The starting design is an 85-residue minibinder with three helices, set against a bacterial four-helix bundle protein.

Target sequence: MDFVAELYKELEKFPAQERFGLTAQLQRAAISIPSNIAEGAARKNTRELVQFLHIARGSLSELDTQLEICLRVRHLERTAYDRLAGKLDEIGRMLNGLIKSLANRR

Starting binder sequence: MSLEDLTPAEIVRRIAEDPEFAEFLGDLARDIQALADLYSERDGELGRRGVRRIVRRLLRRVRRFQRAVRREARRLRRRARRLAR

A model of the two together, with the target as the first chain:
């Protein structure tokens, strides 16, 4: 497991302002998606679940934006970006489908 | 030989190129699909037990990911101290 291990290693070395930079935002956005889904699913009210799914979708959009910024500033190679963007698109389609399915419930 | 500090660019590259990050995202997509399937297959009822099972799995994946990272960070910190001595 290299992703967060590398991040924590570098956070211990960097000044505080660098620790709150792009890498911290990536980690936060990535974990926020499943956390909000879990929070919403723990609620008994379907309307609350949908609210948390929208929050998760916002975190997905944030993660997508941060990956694109990384590509534009050359922190990320194109092939790695394309792979991750494909996964984010898949997640987005699944979230949209779940939200629509719940909106059709009575 | 001094250990060269990783730049933010190198950190992002290592994160993005790590197969475990793509696996984490893929697992997330599969869990979301499983939730959507449960809500679509209601046959007149929502399977609360099935939903709870998937939520536990999501949280377990997040916690495992976080634990593995803390474990690796501790390992790397010990190695860095050895190299700096």
């Amino acid at each position: 497991m290299d992703f967060v291990a590398e991040l924590y290693k570098e956070l211990e070395k960097f000044p505080a302002q660098e620790r709150f930079g792009l890498t911290a935002q990536l980690q936060r956005a990535a974990i926020s998606i499943p956390s909000n889904i879990a929070e919403g699913a723990a609620r008994k009210n379907t309307r609350e679940l949908v609210q948390f799914l929208h929050i998760a979708r916002g975190s997905l959009s944030e993660l997508d934006t941060q990956l694109e910024i990384c590509l534009r500033v050359r922190h990320l190679e194109r092939t790695a970006y394309d792979r991750l963007a494909g996964k984010l698109d898949e997640i987005g389609r699944m979230l949209n489908g779940l939200i629509k399915s719940l909106a059709n419930r009575r | 030989m001094s250990l060269e500090d990783l730049t933010p660019a190198e950190i992002v590259r290592r994160i993005a190129e790590d197969p475990e990050f793509a696996e984490f995202l893929g697992d997330l997509a599969r869990d979301i699909q499983a939730l959507a399937d449960l809500y679509s297959e209601r046959d007149g009822e929502l399977g609360r037990r099935g939903v709870r099972r998937i939520v536990r799995r999501l949280l377990r994946r997040v916690r495992r990911f976080q634990r593995a990272v803390r474990r690796e960070a501790r390992r790397l910190r010990r190695r860095a101290r050895r190299l700096a001595r």

Binder helix 1 lies near target F14, C70, H75 and L76. Helix 2 runs along a largely hydrophobic strip that includes target I37, I91, M94 and L98, while helix 3 meets target P34, A38 and residues near the N terminus. All structures and binding outcomes here are predictions from modeled complexes, not measurements. Each mutant is compared with the parent sequence, meaning the best design so far.

## Mutant 1: I32F and Q66N

The I32F, Q66N mutant is predicted to bind far worse than the parent sequence, which is kept. Binder I32, in helix 2, normally nestles against target I37, M94 and L95, while Q66 in helix 3 only grazes target I31. The mutant cannot be placed reliably. Crowding by the phenyl ring is plausible, but this pair does not separate the two changes.

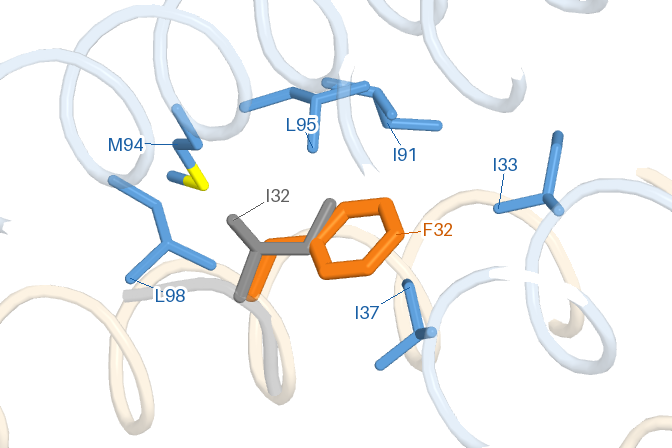
I32F beside target I37, M94 and L95, with the old side chain gray, the new one orange and target residues blue. Only one of the repeated predictions is pictured each time, with dashes for its possible hydrogen bonds; the description keeps to bonds found in a majority of the models.

## Mutant 2: A16L

The predicted effect of A16L on binding is an improvement. Alanine at this helix 1 position reaches only target L76, whereas leucine also meets L26, L67, C70 and L84. It probably fills a hydrophobic pocket that a methyl group leaves vacant, outweighing contacts lost by binder I11 and V12. A16L joins the parent sequence.

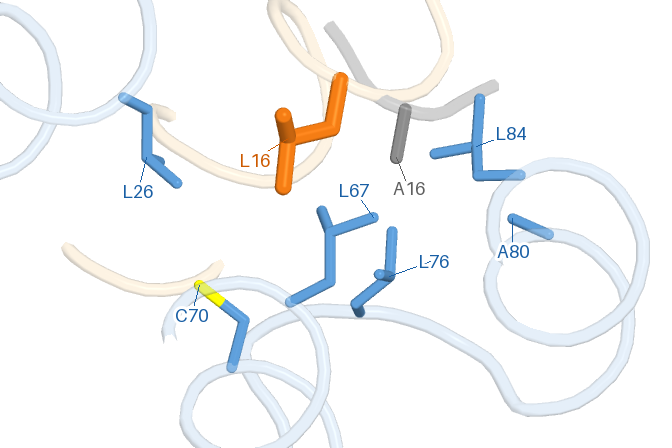
A16L among target L26, L67, C70, L76 and L84.

## Mutant 3: V12L

Given V12L, the model expects stronger binding. Valine, one turn from binder L16, touches target H75. Leucine extends to target L22, T23, L26 and C70 as well, and the binder shifts its position. The longer aliphatic chain appears to cover more of the same hydrophobic patch, and the change is carried forward.

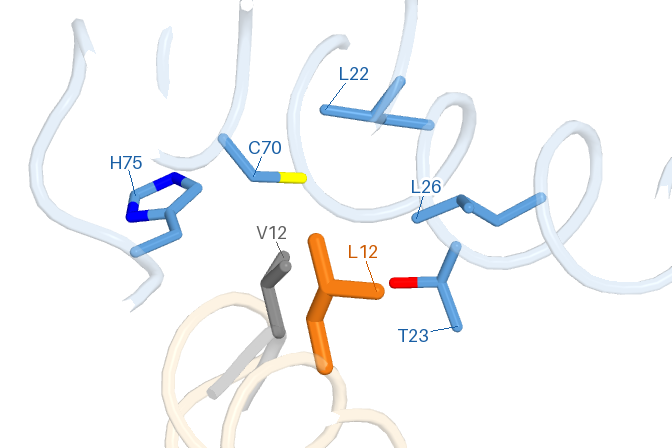
V12L with target L22, T23, L26, C70 and H75.

## Mutant 4: T7L, A36W and D43E

Together, T7L, A36W and D43E yield a binder predicted to be tighter. In helix 2, A36 touches only target L98, while tryptophan spreads across M94, G97 and L98. Glycine has no side chain, so it may leave room for the flat indole. Neither L7 in binder helix 1 nor E43 in a binder loop makes a lasting contact. W36 is therefore the likeliest contributor, though it is not tested alone. All three changes are kept.

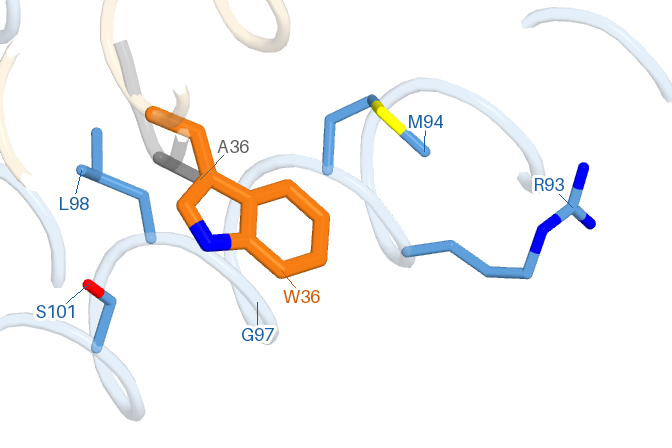
A36W beside target M94, G97 and L98.

## Mutant 5: I32F

I32F alone is predicted to make the binder far inferior to the parent sequence. The fit of isoleucine against target I37, M94 and L95 again gives way to a complex with no dependable arrangement. Since phenylalanine is also hydrophobic, the problem is probably size or shape, and it could account for mutant 1 as well. I32 stays.

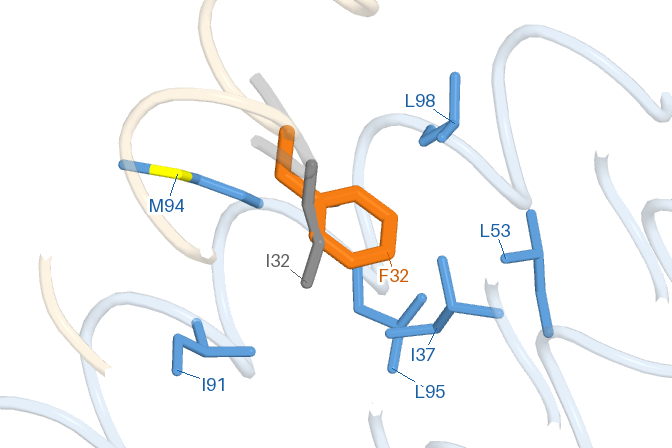
I32F near target I37, I91, M94 and L95.

## Mutant 6: P8A

The P8A mutant is predicted to bind about as well as the parent sequence. Proline, early in helix 1, rests on target F20, whereas alanine only brushes F20 and T23. That ring contact seems to contribute little, and the change is not adopted.

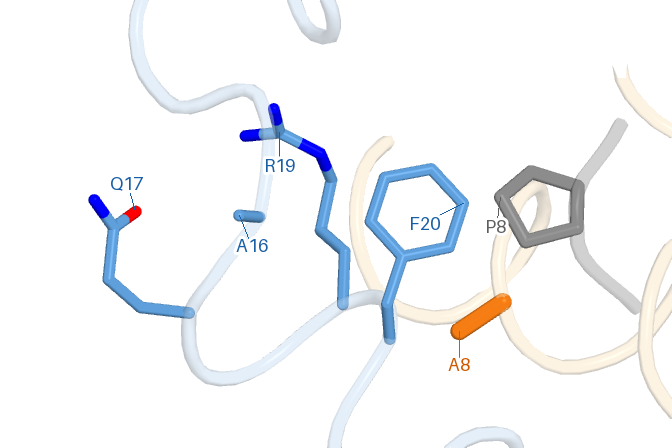
P8A near target R19 and F20.

## Mutant 7: L16F

The computed effect of L16F is a reduction in binding. Phenylalanine touches the same target residues as leucine, L26, L67, C70, L76 and L84, so the contacts alone do not explain the loss. A rigid ring may fit this pocket less comfortably than a branched chain. The parent sequence keeps L16.

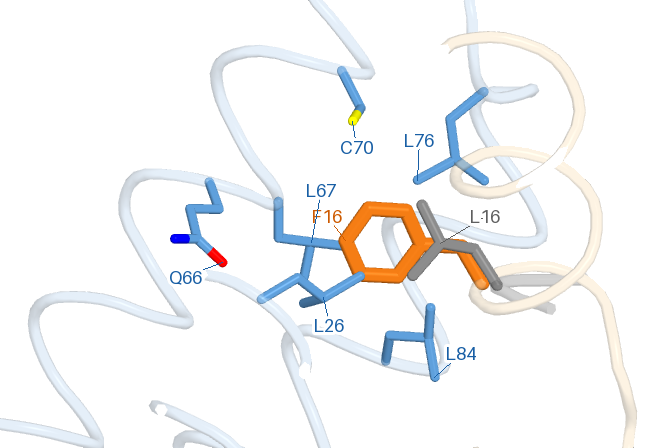
L16F surrounded by target L26, L67, C70, L76 and L84.

## Mutant 8: L12W, R42Q and R77S

Given L12W, R42Q and R77S, the model expects diminished binding. Tryptophan keeps target T23 and L26, reaches Q27 and forms a hydrogen bond to the T23 backbone, but gives up L22 and C70. Binder positions 42 (loop) and 77 (helix 3) have no stable contact before or after. Poorer hydrophobic packing at position 12 is the likely, though unisolated, cause. The changes are dropped.

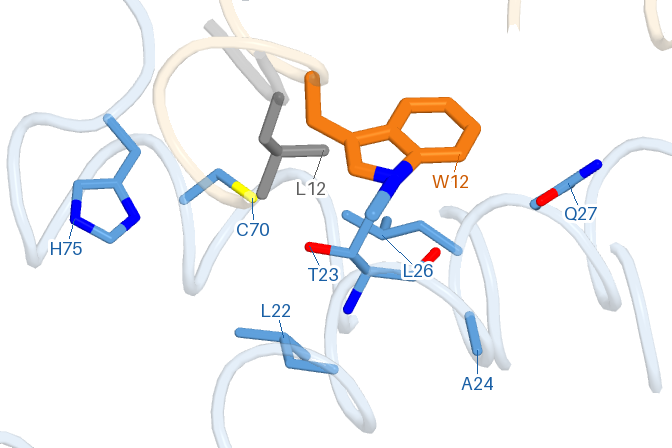
L12W with target L22, T23, L26, Q27 and C70.

## Mutant 9: D5E, E17K and L28R

Combining D5E, E17K and L28R yields a binder predicted to be far looser, with no convincing docked structure. In the parent sequence, which stands, D5 and E17 of helix 1 merely skim target F20 and R83. L28 of helix 2 lies against target I33, P34 and I91. Burying arginine among these nonpolar residues is the main suspect, although E17K also brings a positive charge near target R83.

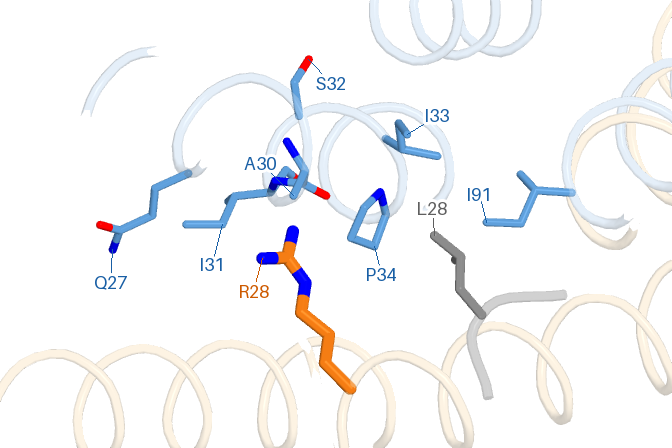
L28R, overlaid on the earlier design's pose, near target I33, P34 and I91.

## Mutant 10: S40E

S40E is predicted to leave binding on par with the parent sequence. Serine, at the end of helix 2, lightly touches target S101 and R105, and glutamate forms a hydrogen bond to S101. Such a bond may gain little where water competes for both partners. S40 is retained.

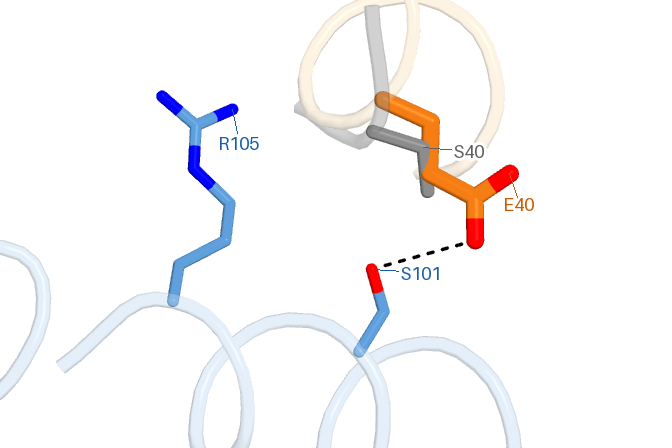
S40E beside target S101 and R105.

## Mutant 11: E4D and R77A

Predicted binding for the E4D, R77A mutant is essentially that of the parent sequence, which is kept. Neither position engages the target consistently, before or after. Binder R77 forms a salt bridge with target E12 in the starting design, but that pairing is already absent from the parent sequence.

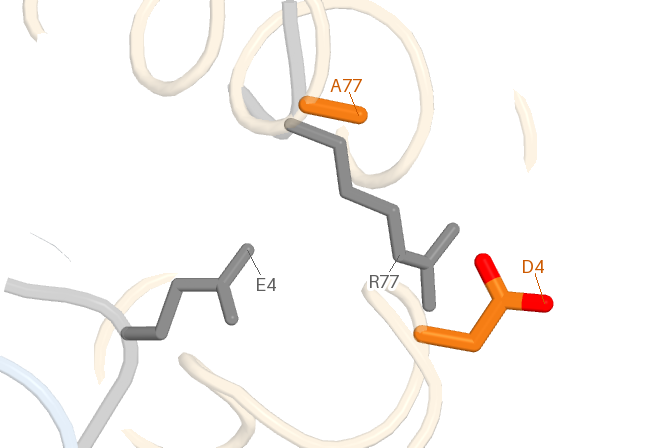
E4D and R77A, with the old binder overlaid on the new pose and no target residue close enough to draw.

## Mutant 12: E4A

The modeled effect of E4A on binding is neutral. Neither glutamate nor alanine at the start of helix 1 holds on to the target, which presumably explains why removing the charge matters so little. The change is set aside.

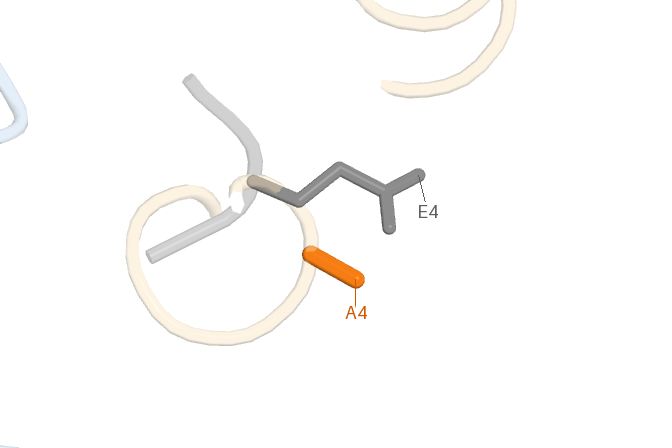
E4A, with the old binder overlaid on the new pose and no target residue near enough to show.

## Mutant 13: P8F, L12W and L16V

With P8F, L12W and L16V, the model expects weaker binding. The binder shifts, and its F8 only glances off target R19 through T23. Binder W12 retains just target L26, while the shorter V16 loses target L26 and C70. Helix 1 thus appears to fill its patch less well, though no single change can be blamed. The parent sequence stands.

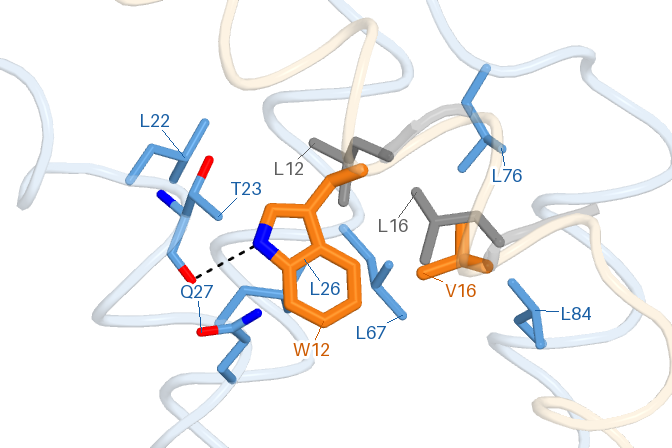
L12W and L16V with target L22, T23, L26, L67, L76 and L84.

## Mutant 14: A9E

A9E yields a binder predicted to be equivalent to the parent sequence. Glutamate leans on target H75, which alanine only grazes, while binder M1 loses its contact with target Y8. Extra contact with this loop histidine brings no evident net benefit, and A9 stays.

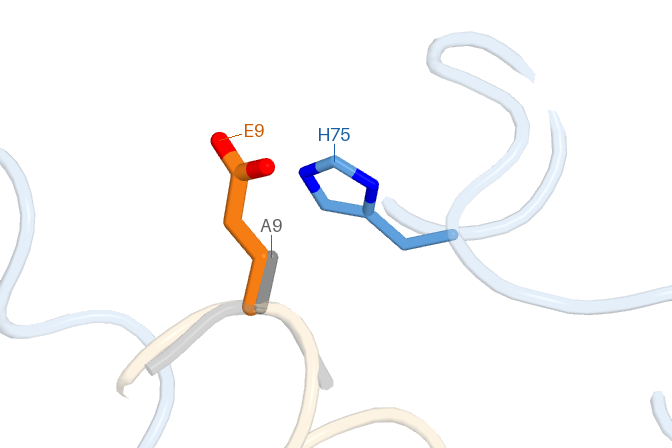
A9E beside target H75.

## Mutant 15: L16E

L16E is predicted to make the binder far inferior, and it is rejected. The model finds no trustworthy placement for the mutant. Leucine sits among target L26, L67, C70, L76 and L84, where a carboxylate would probably lose its surrounding water without finding a compensating charge.

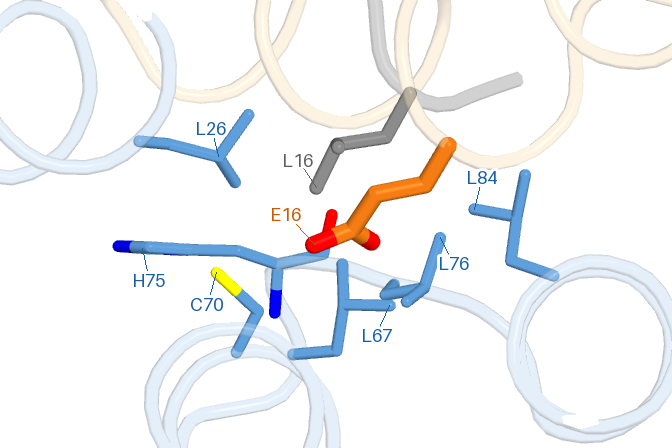
L16E, overlaid on the earlier design's pose, among target L26, L67, C70, L76 and L84.

## Mutant 16: L25I and I32M

The L25I, I32M mutant is predicted to bind far worse, so the parent sequence remains. In helix 2, L25 normally contacts target K87, L88 and I91, and I32 contacts I37, M94 and L95. The mutant adopts no reliable binding mode. Both changes preserve hydrophobicity but alter branching, which suggests that exact shape matters at one or both sites.

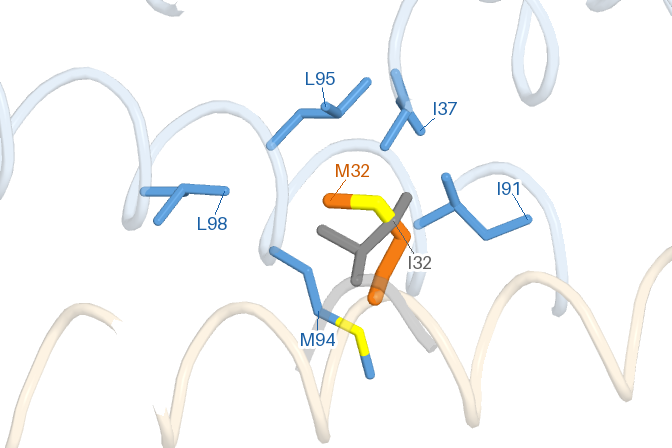
I32M near target I37, I91, M94 and L95.

## Mutant 17: A9K, S40H and V62Y

The predicted effect of A9K, S40H and V62Y is a large reduction in binding, with no credible complex. Binder A9 and S40 make only light contacts, but V62 in helix 3 sits against target I31 and P34. Tyrosine may be too bulky there, although the other changes cannot be excluded. None is kept.

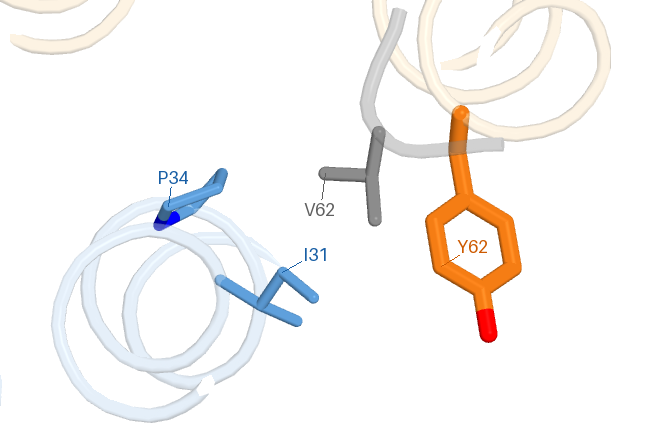
V62Y, overlaid on the earlier design's pose, beside target I31 and P34.

## Mutant 18: R77T

Given R77T, the model expects binding to be about unaltered. Threonine, like arginine, has no persistent partner on the target, consistent with this part of helix 3 contributing little. The parent sequence keeps R77.

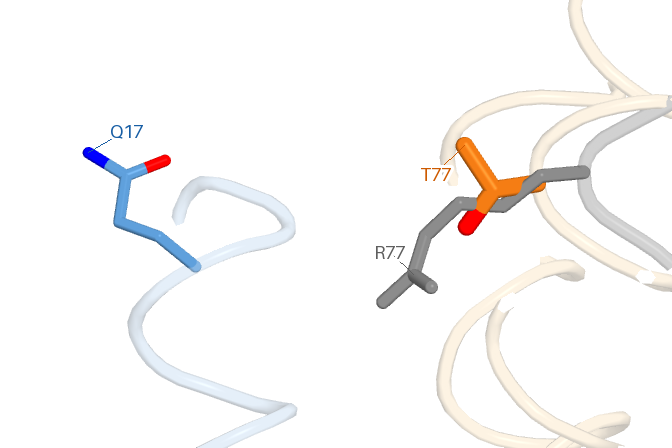
R77T with target Q17.

## Mutant 19: F24Y and L58M

F24Y and L58M together yield a binder predicted to be tighter. In helix 2, tyrosine preserves phenylalanine's contact with target A30 and adds a hydrogen bond to its backbone. In helix 3, methionine meets target P34 and I37, just as leucine does. The new hydrogen bond is an attractive explanation, but the flexible methionine may also fit better. Both changes are kept.

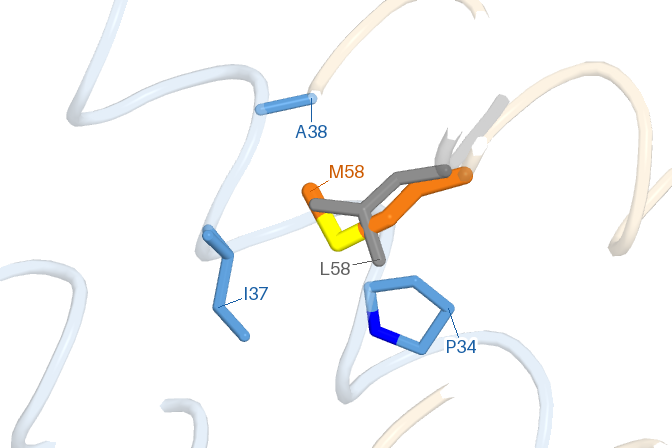
L58M beside target P34, I37 and A38.

## The resulting design

Mutant 19 is the best design overall. It carries T7L, V12L, A16L, F24Y, A36W, D43E and L58M, and is predicted to bind far better than the starting design, with a confidently modeled interface.

Final binder sequence: MSLEDLLPAEILRRILEDPEFAEYLGDLARDIQALWDLYSEREGELGRRGVRRIVRRMLRRVRRFQRAVRREARRLRRRARRLAR

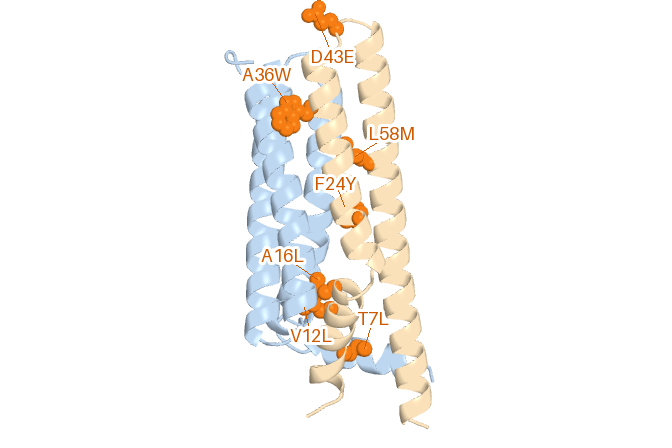
The whole final complex, with the target pale blue, the binder pale orange and side chains that differ from the start as orange spheres.

The predictions favor well-fitted hydrophobic side chains along this target. Binder positions 12 and 16 do best with leucine, covering the patch around target L26 and C70. In helix 2, the favored design keeps L25, L28 and I32 against the strip formed by target I33, I37, I91 and L95, with a broad tryptophan at 36 over target G97. Binder Y24 adds a hydrogen bond to the target backbone, and M58 and the compact V62 flank target P34, although W36, Y24 and M58 are supported only in combination with other changes.

The predictions argue against charge at binder position 16 and probably 28, and against phenylalanine at 16 or 32. Less directly, they disfavor bulky rings at 12 and 62 and altered branching in the 25 and 32 pair. Single changes at binder positions 4, 8, 9, 40 and 77 make little predicted difference, even when they add a contact.